Designing a nanobody against a catechol 2,3-dioxygenase-like enzyme

A binder at this site had to cover greasy side chains on a set of strands while accommodating the charged residues and exposed backbone around them. The target was an Actinomycetes enzyme of the catechol 2,3-dioxygenase-like lactoylglutathione lyase family, and the binder was a nanobody, numbered sequentially along its chain. All structures and outcomes came from computation, with no experimental measurement.

Target: MQVTGITANLSVPDIGAARDFYVDYLGLSVEAFNMGWVARYQSPDGQAVVQLVTRDATAPQDSVISIHVGDDIDEAYEEAKKRGFEIVHPLTTEAWGLRRFFVRAPDGNLINVTSHKDA

Starting nanobody: EVQLQASGGGLVQAGGSLRLSCAASGRTDSLAAIAWFRQAPGKEREFVTAIFLLSGSTSYTDSVKGRFTISRDNAKNTVYLEMNSLKPEDTAVYYCATRYLDWYFNFRNPKDYKYWGQGTQVTVSS

Here is the predicted structure of the unmutated complex.
Amino acid sequence: MQVTGITANLSVPDIGAARDFYVDYLGLSVEAFNMGWVARYQSPDGQAVVQLVTRDATAPQDSVISIHVGDDIDEAYEEAKKRGFEIVHPLTTEAWGLRRFFVRAPDGNLINVTSHKDA
Amino acid sequence: EVQLQASGGGLVQAGGSLRLSCAASGRTDSLAAIAWFRQAPGKEREFVTAIFLLSGSTSYTDSVKGRFTISRDNAKNTVYLEMNSLKPEDTAVYYCATRYLDWYFNFRNPKDYKYWGQGTQVTVSS
Repeated sequence: MQVTGITANLSVPDIGAARDFYVDYLGLSVEAFNMGWVARYQSPDGQAVVQLVTRDATAPQDSVISIHVGDDIDEAYEEAKKRGFEIVHPLTTEAWGLRRFFVRAPDGNLINVTSHKDA
Repeated sequence: EVQLQASGGGLVQAGGSLRLSCAASGRTDSLAAIAWFRQAPGKEREFVTAIFLLSGSTSYTDSVKGRFTISRDNAKNTVYLEMNSLKPEDTAVYYCATRYLDWYFNFRNPKDYKYWGQGTQVTVSS
């Protein structure tokens, strides 16, 4: 497995209310999308990114980061099971086109592992 | 798959204006962003501007901010680049590019875009 990107998932009670801090104060002013329960904000140079999440739409718990894998999420999923890591959300093709699963690290942090549907 | 057609380039005197169009056809639902890049002779393709199609958010490279405006006609699946106060250094082949909504990508990096229109030449004489 090769991680090609990491995005922080920040739990907020209300995405609209959080914009004053994340957009106005921190300057993460490029809103890539907002699906109501998750919104992605990026810096103007495109290099910094966060996601604000009220509650994950399909997973049983919210994850702290999203990990982008470059090649084969199926291999990453099977390796996680082989190593005995806790799978909190099974490998699923979500309605918005991403394939993902949630794995709990041994320290308790919940990690969203994601890949392209078309990759 | 989505297909892009860029048009509207031409020759203009410094201080003039041009409007470029990027028309999208084929499968156009779920596009993440449409961006304009430009390439001058002997140089690398560079980011000019982008519009995120779900949010309407825009971003511009510093050298064009205040002179260029990107917009979208929702009814026509077309993105426009209005270029005002043109300078000789704006001379380049302009390309539009897109990708499907996925997850994080660096919207300023041409390598992160999968679908490209043909270039349209913009020449600004002094």

In the starting model, the binder's CDR2 lay along the target strand from V30 to F33. Its CDR3 reached the target's R40, L98 and H116 and the loop from P44 to G46. Each step edited the running best, initially this starting design.

Step 1. Following D102G+Y104F in CDR3, the target was predicted to be bound worse than by the running best. Binder D102 had rested against target H116, while Y104 had packed on target V49 and hydrogen-bonded to the G46 backbone. The edits removed a side chain and a hydroxyl, either of which could have mattered, and left no reliable pose.

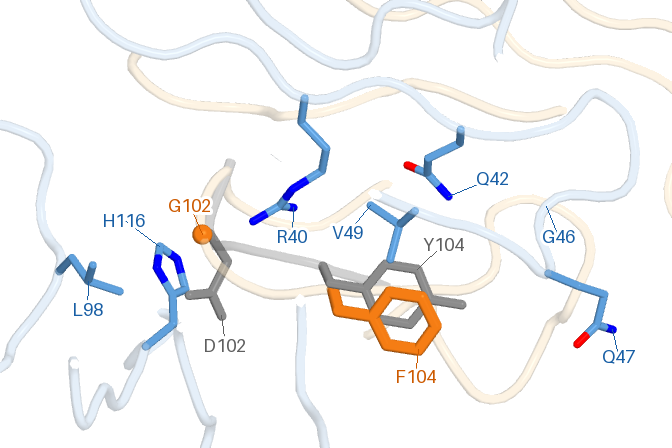
D102G+Y104F near target R40, G46, V49 and H116, with old side chains gray, new ones orange and target residues blue. In every panel, a dashed line is a polar contact in that particular model; only those that persist from model to model count as bonds in the text.

Step 2. With F105W+R108K in CDR3, binding was likely to be poorer. Binder F105 had only grazed target Q42, but R108 had packed on target D45 and hydrogen-bonded to the P44 backbone. Lysine kept the charge without arginine's reach, and tryptophan added bulk. The placement became uncertain, and neither edit could be singled out.

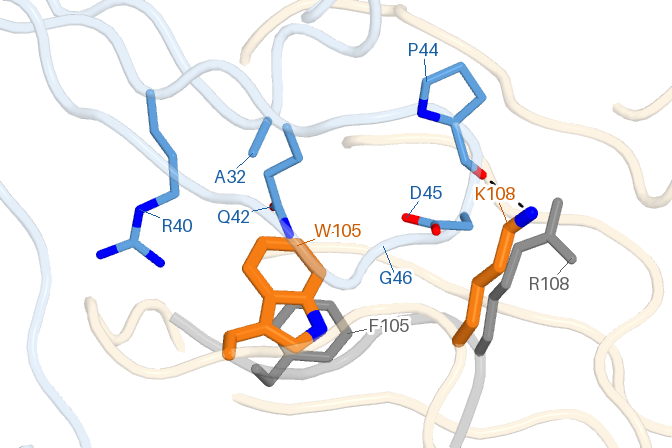
F105W+R108K near target Q42, P44 and D45.

Step 3. The computed binding outlook for S57A in CDR2 was neutral. The serine had packed on target E31 and hydrogen-bonded to its backbone, whereas alanine just brushed it. That bond was apparently dispensable here, but with no gain the serine stayed.

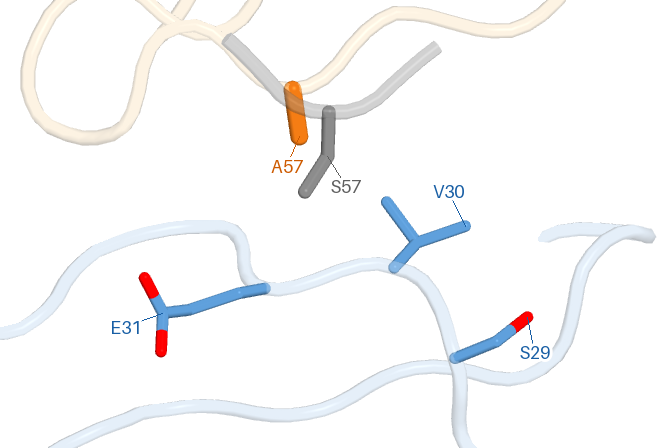
S57A beside target S29, V30 and E31.

Step 4. For N106D+R108K in CDR3, predicted binding was lower, and no dependable pose emerged. Binder N106 had lightly touched target D45, G46 and Q47, so the new carboxylate may have been repelled by D45. The loss of the binder's R108 and its bond to the target backbone was also a possible cause.

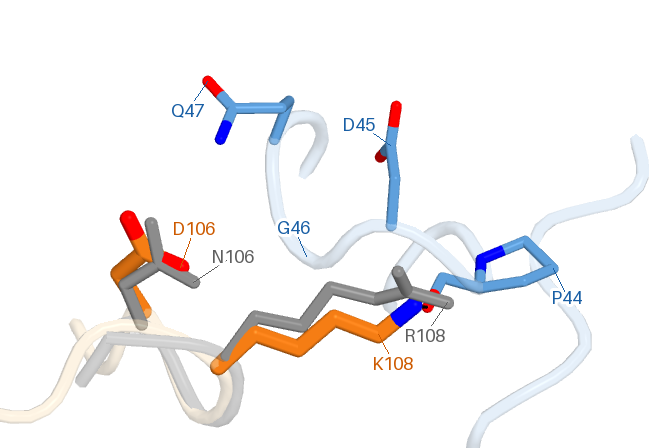
N106D+R108K beside target P44, D45, G46 and Q47.

Step 5. After N106E+R108W, the target was expected to be bound far worse than by the running best. The pair put an acid near target D45 and removed the positive charge that had lain against it. This plausibly made the loops repel each other, although the modelled arrangement was too uncertain to show it.

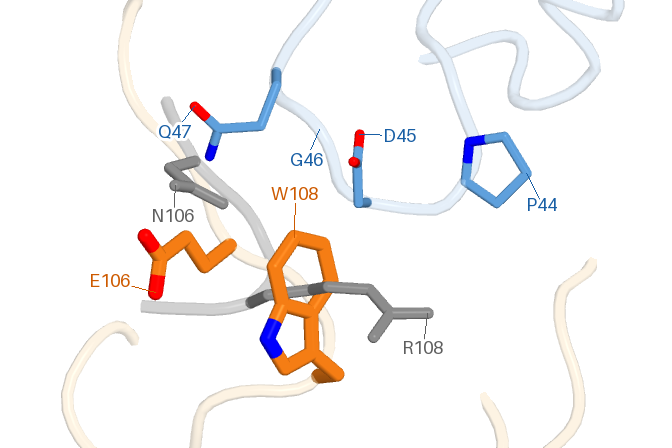
N106E+R108W beside target P44, D45, G46 and Q47.

Step 6. With D102T alone, binding was likely to be poorer. Threonine branches close to the backbone and may have fitted less well than aspartate against target H116. No trustworthy pose was available to confirm this.

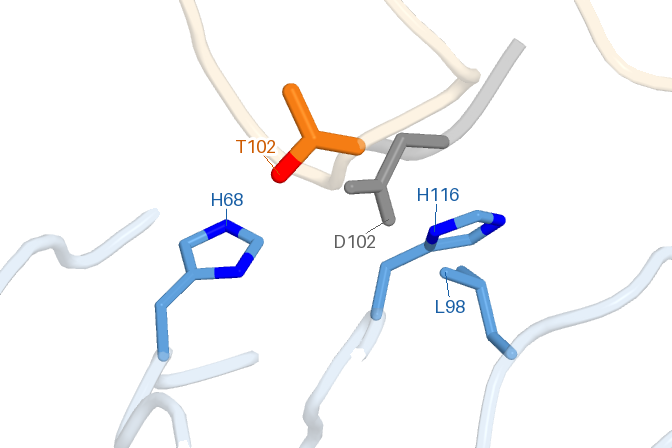
D102T near target H68, L98 and H116.

Step 7. The predicted binding outlook for Y104N was negative, with the binder's placement unresolved. Asparagine could still form hydrogen bonds, but lacked the ring that had covered target V49 and carried a hydroxyl to G46. This suggested that the position needed size.

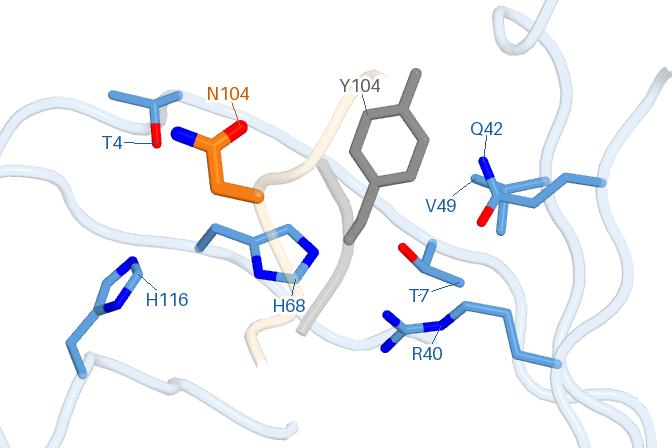
Y104N laid onto the earlier design's pose, near target R40, Q42 and V49.

Step 8. For Y104W, predicted binding was higher, and the variant became the running best. Tryptophan gave up the bond to target G46 but kept V49 and added packing on R40 and Q47, so its broader ring apparently outweighed the lost bond. Binder W103 exchanged its contacts with target R40, L98 and T114 for G5 and I6, and binder F107 gained target P44.

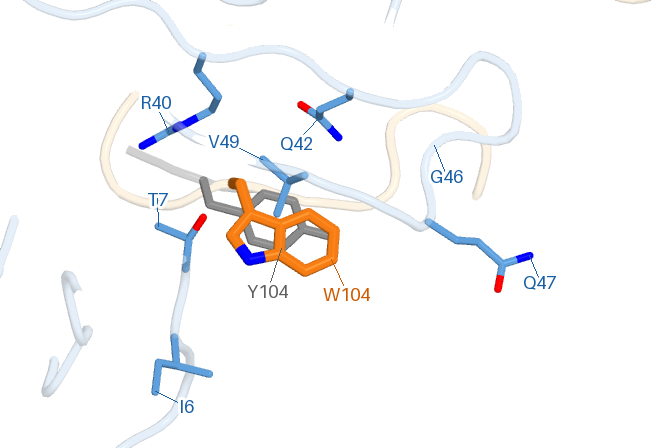
Y104W near target R40, G46, Q47 and V49.

Step 9. Following L101M+D102N in CDR3, the target was predicted to be bound far better than by the running best, and both edits were kept. Methionine packed on target F33 as leucine had, though without leucine's backbone bond to H116. Binder N102 still packed on target H116 and now hydrogen-bonded to its backbone and to D118, as an amide can and a charged aspartate cannot. The pose shifted: binder R99 formed a salt bridge with target D118 and binder S59 bonded to the target's P44 backbone, while binder L54 left target F33. The credit could not be divided between the edits.

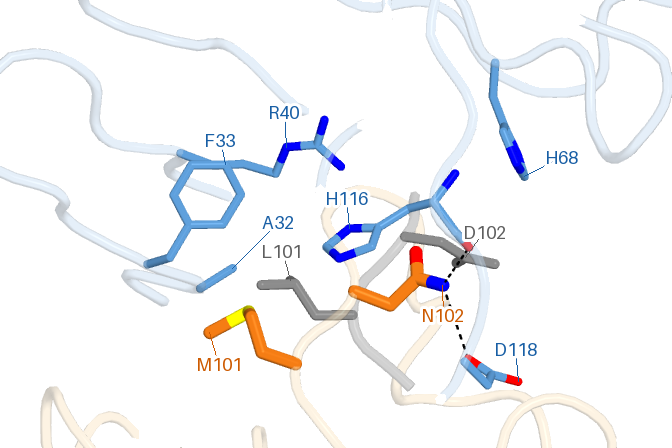
L101M+D102N near target F33, H116 and D118.

Step 10. With M101L+W104N, binding was likely to be far poorer, and the pose was no longer well defined. In the running best, binder W104 now lay against target G5, I6, T7, R40, S66, I67 and H68 and hydrogen-bonded to T114. Asparagine probably could not fill that space, though reverting the methionine beside target F33 may also have contributed.

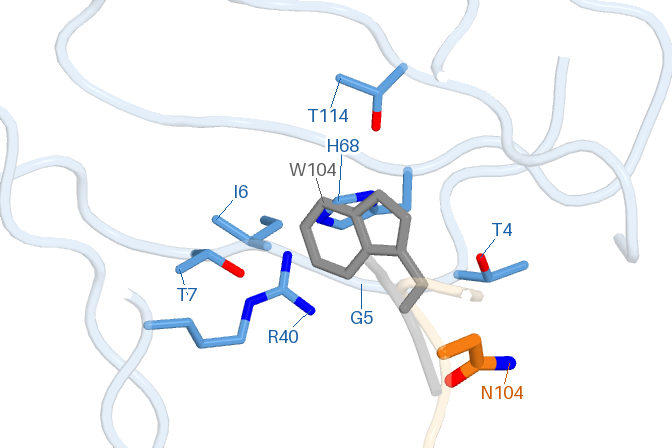
W104N near target G5, I6, T7, R40, H68 and T114.

Step 11. The computed binding outlook for F107M+K114Y in CDR3 was strongly negative. Binder F107 had packed on target Q42 and G46, and binder K114 had formed a salt bridge with target D118. A flat ring and a charge were lost together, and without a credible pose their effects remained entangled.

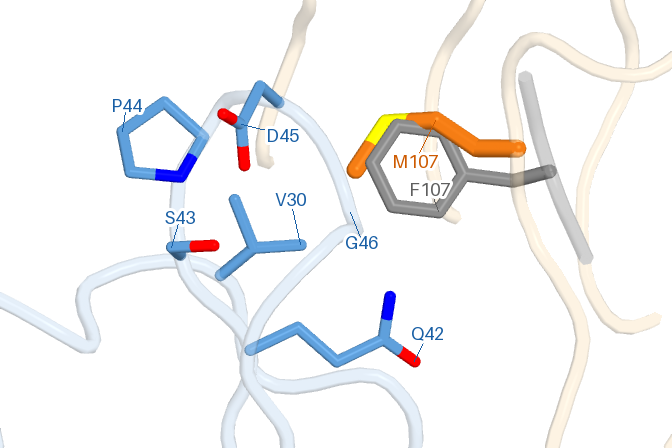
F107M near target V30, Q42 and G46.

Step 12. For N102L+K114G, predicted binding was much lower, with no settled placement. Leucine's side chain could not replace the hydrogen bonds to target H116 and D118, and glycine could not make a salt bridge. Together the edits probably undermined the polar attachment to this target loop.

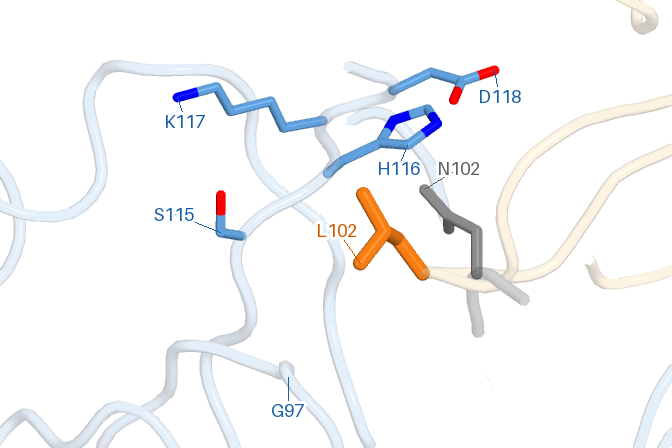
N102L near target H116, K117 and D118.

Step 13. After S57G, the target was expected to be bound far worse than by the running best. The serine had packed on target V30 and bonded to the E31 backbone. Glycine made no lasting contact, and binder W104 also lost target T7. Since alanine had been tolerated earlier, the cause may have been glycine's flexibility and missing side chain, or greater reliance on this position in the shifted pose.

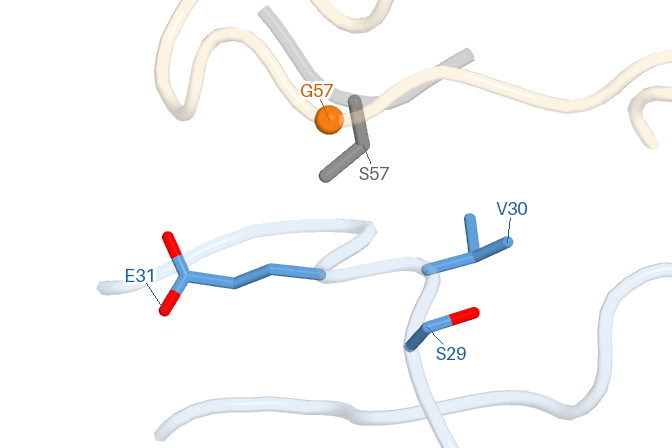
S57G beside target S29, V30 and E31.

Step 14. With W104H, binding was likely to be far poorer, and the binder could not be placed with confidence. Histidine offered an aromatic ring and a hydrogen-bond donor, but was presumably too small and polar to span the target surface from I6 to H68.

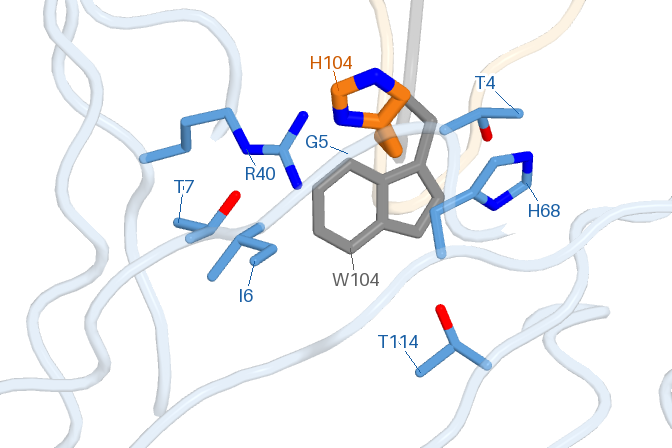
W104H near target I6, T7, R40, H68 and T114.

Step 15. The predicted binding outlook for L54M+S55T in CDR2 was positive, and the pair entered the running best. Binder L54 had lacked a stable contact, whereas the longer methionine reached target F33 and N34. Threonine kept serine's packing and backbone bond at target E31 and added F33, and binder S57 regained packing on E31. Fuller coverage of this strand was the likely benefit of the pair.

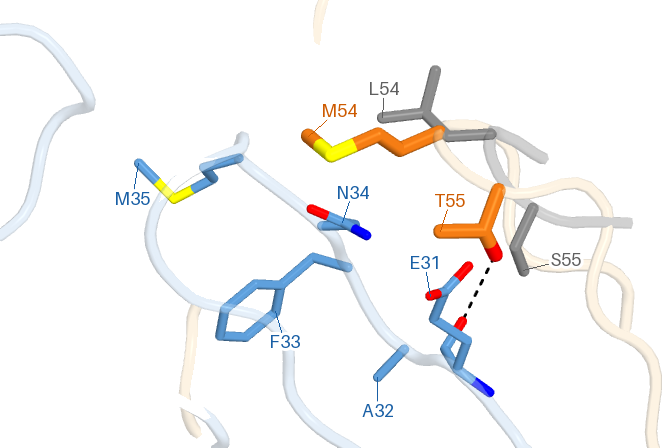
L54M+S55T along target E31, F33 and N34.

Step 16. For K114W, predicted binding was much lower. Tryptophan lost the salt bridge to target D118 and found no regular partner. The pose shifted, breaking binder R99's bridge to D118 and binder S57's contacts with target S29 and V30. New packing by binder M54 on target M35, and by binder W103 on target G5 and H68, did not compensate, suggesting that the charge pairing helped hold the pose.

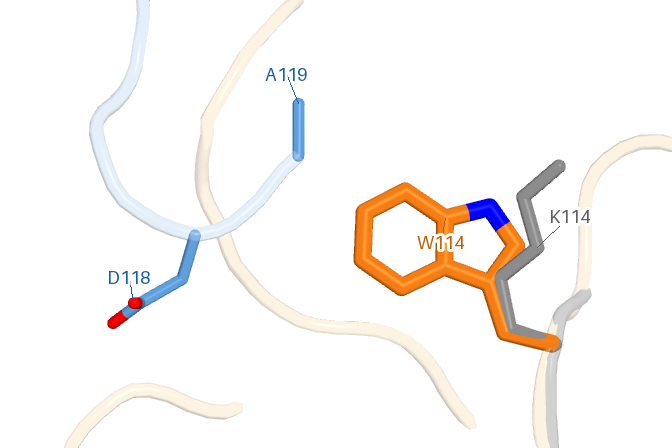
K114W near target D118 and A119, with the old binder laid onto the new pose.

The best design overall came from step 15 and carried L54M+S55T+L101M+D102N+Y104W. It was predicted to bind far better than the start, with a confidently modelled interface.

Final nanobody: EVQLQASGGGLVQAGGSLRLSCAASGRTDSLAAIAWFRQAPGKEREFVTAIFLMTGSTSYTDSVKGRFTISRDNAKNTVYLEMNSLKPEDTAVYYCATRYMNWWFNFRNPKDYKYWGQGTQVTVSS

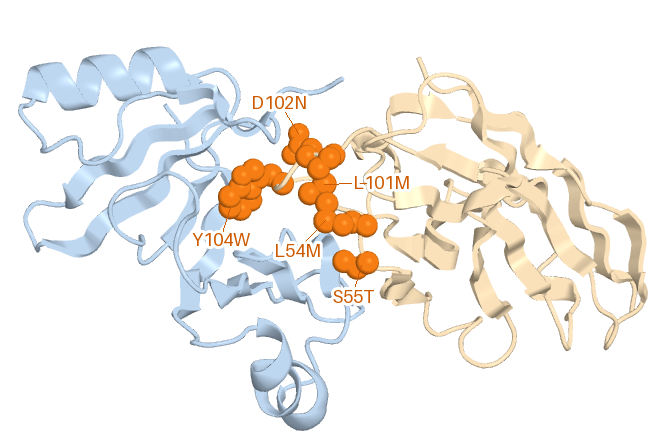
The final complex, with the target pale blue, the binder pale orange and side chains that differ from the start as orange spheres.

Against this target, the predictions favored large aromatics at the center of CDR3. Binder W104 covered the target strands around I6, R40 and H68, while the unedited W103 lay among target F33, M35, W37, W96 and L98. Binder F107 covered target V30, Q42 and G46. Around target F33, the models favored flexible hydrophobic side chains at binder positions 54 and 101, with small hydroxyl-bearing residues at 55 and 57 bonding to the strand's backbone.

At the edges, the predictions favored polar partners: binder N102, R99 and K114 for target D118, and binder R108 for the loop at target P44 and D45. They argued against smaller residues at binder position 104, glycine at 57 and loss of the charge at 114. Acids at 106 and replacements of F107 or R108 were also disfavored, although these were only tried alongside other edits.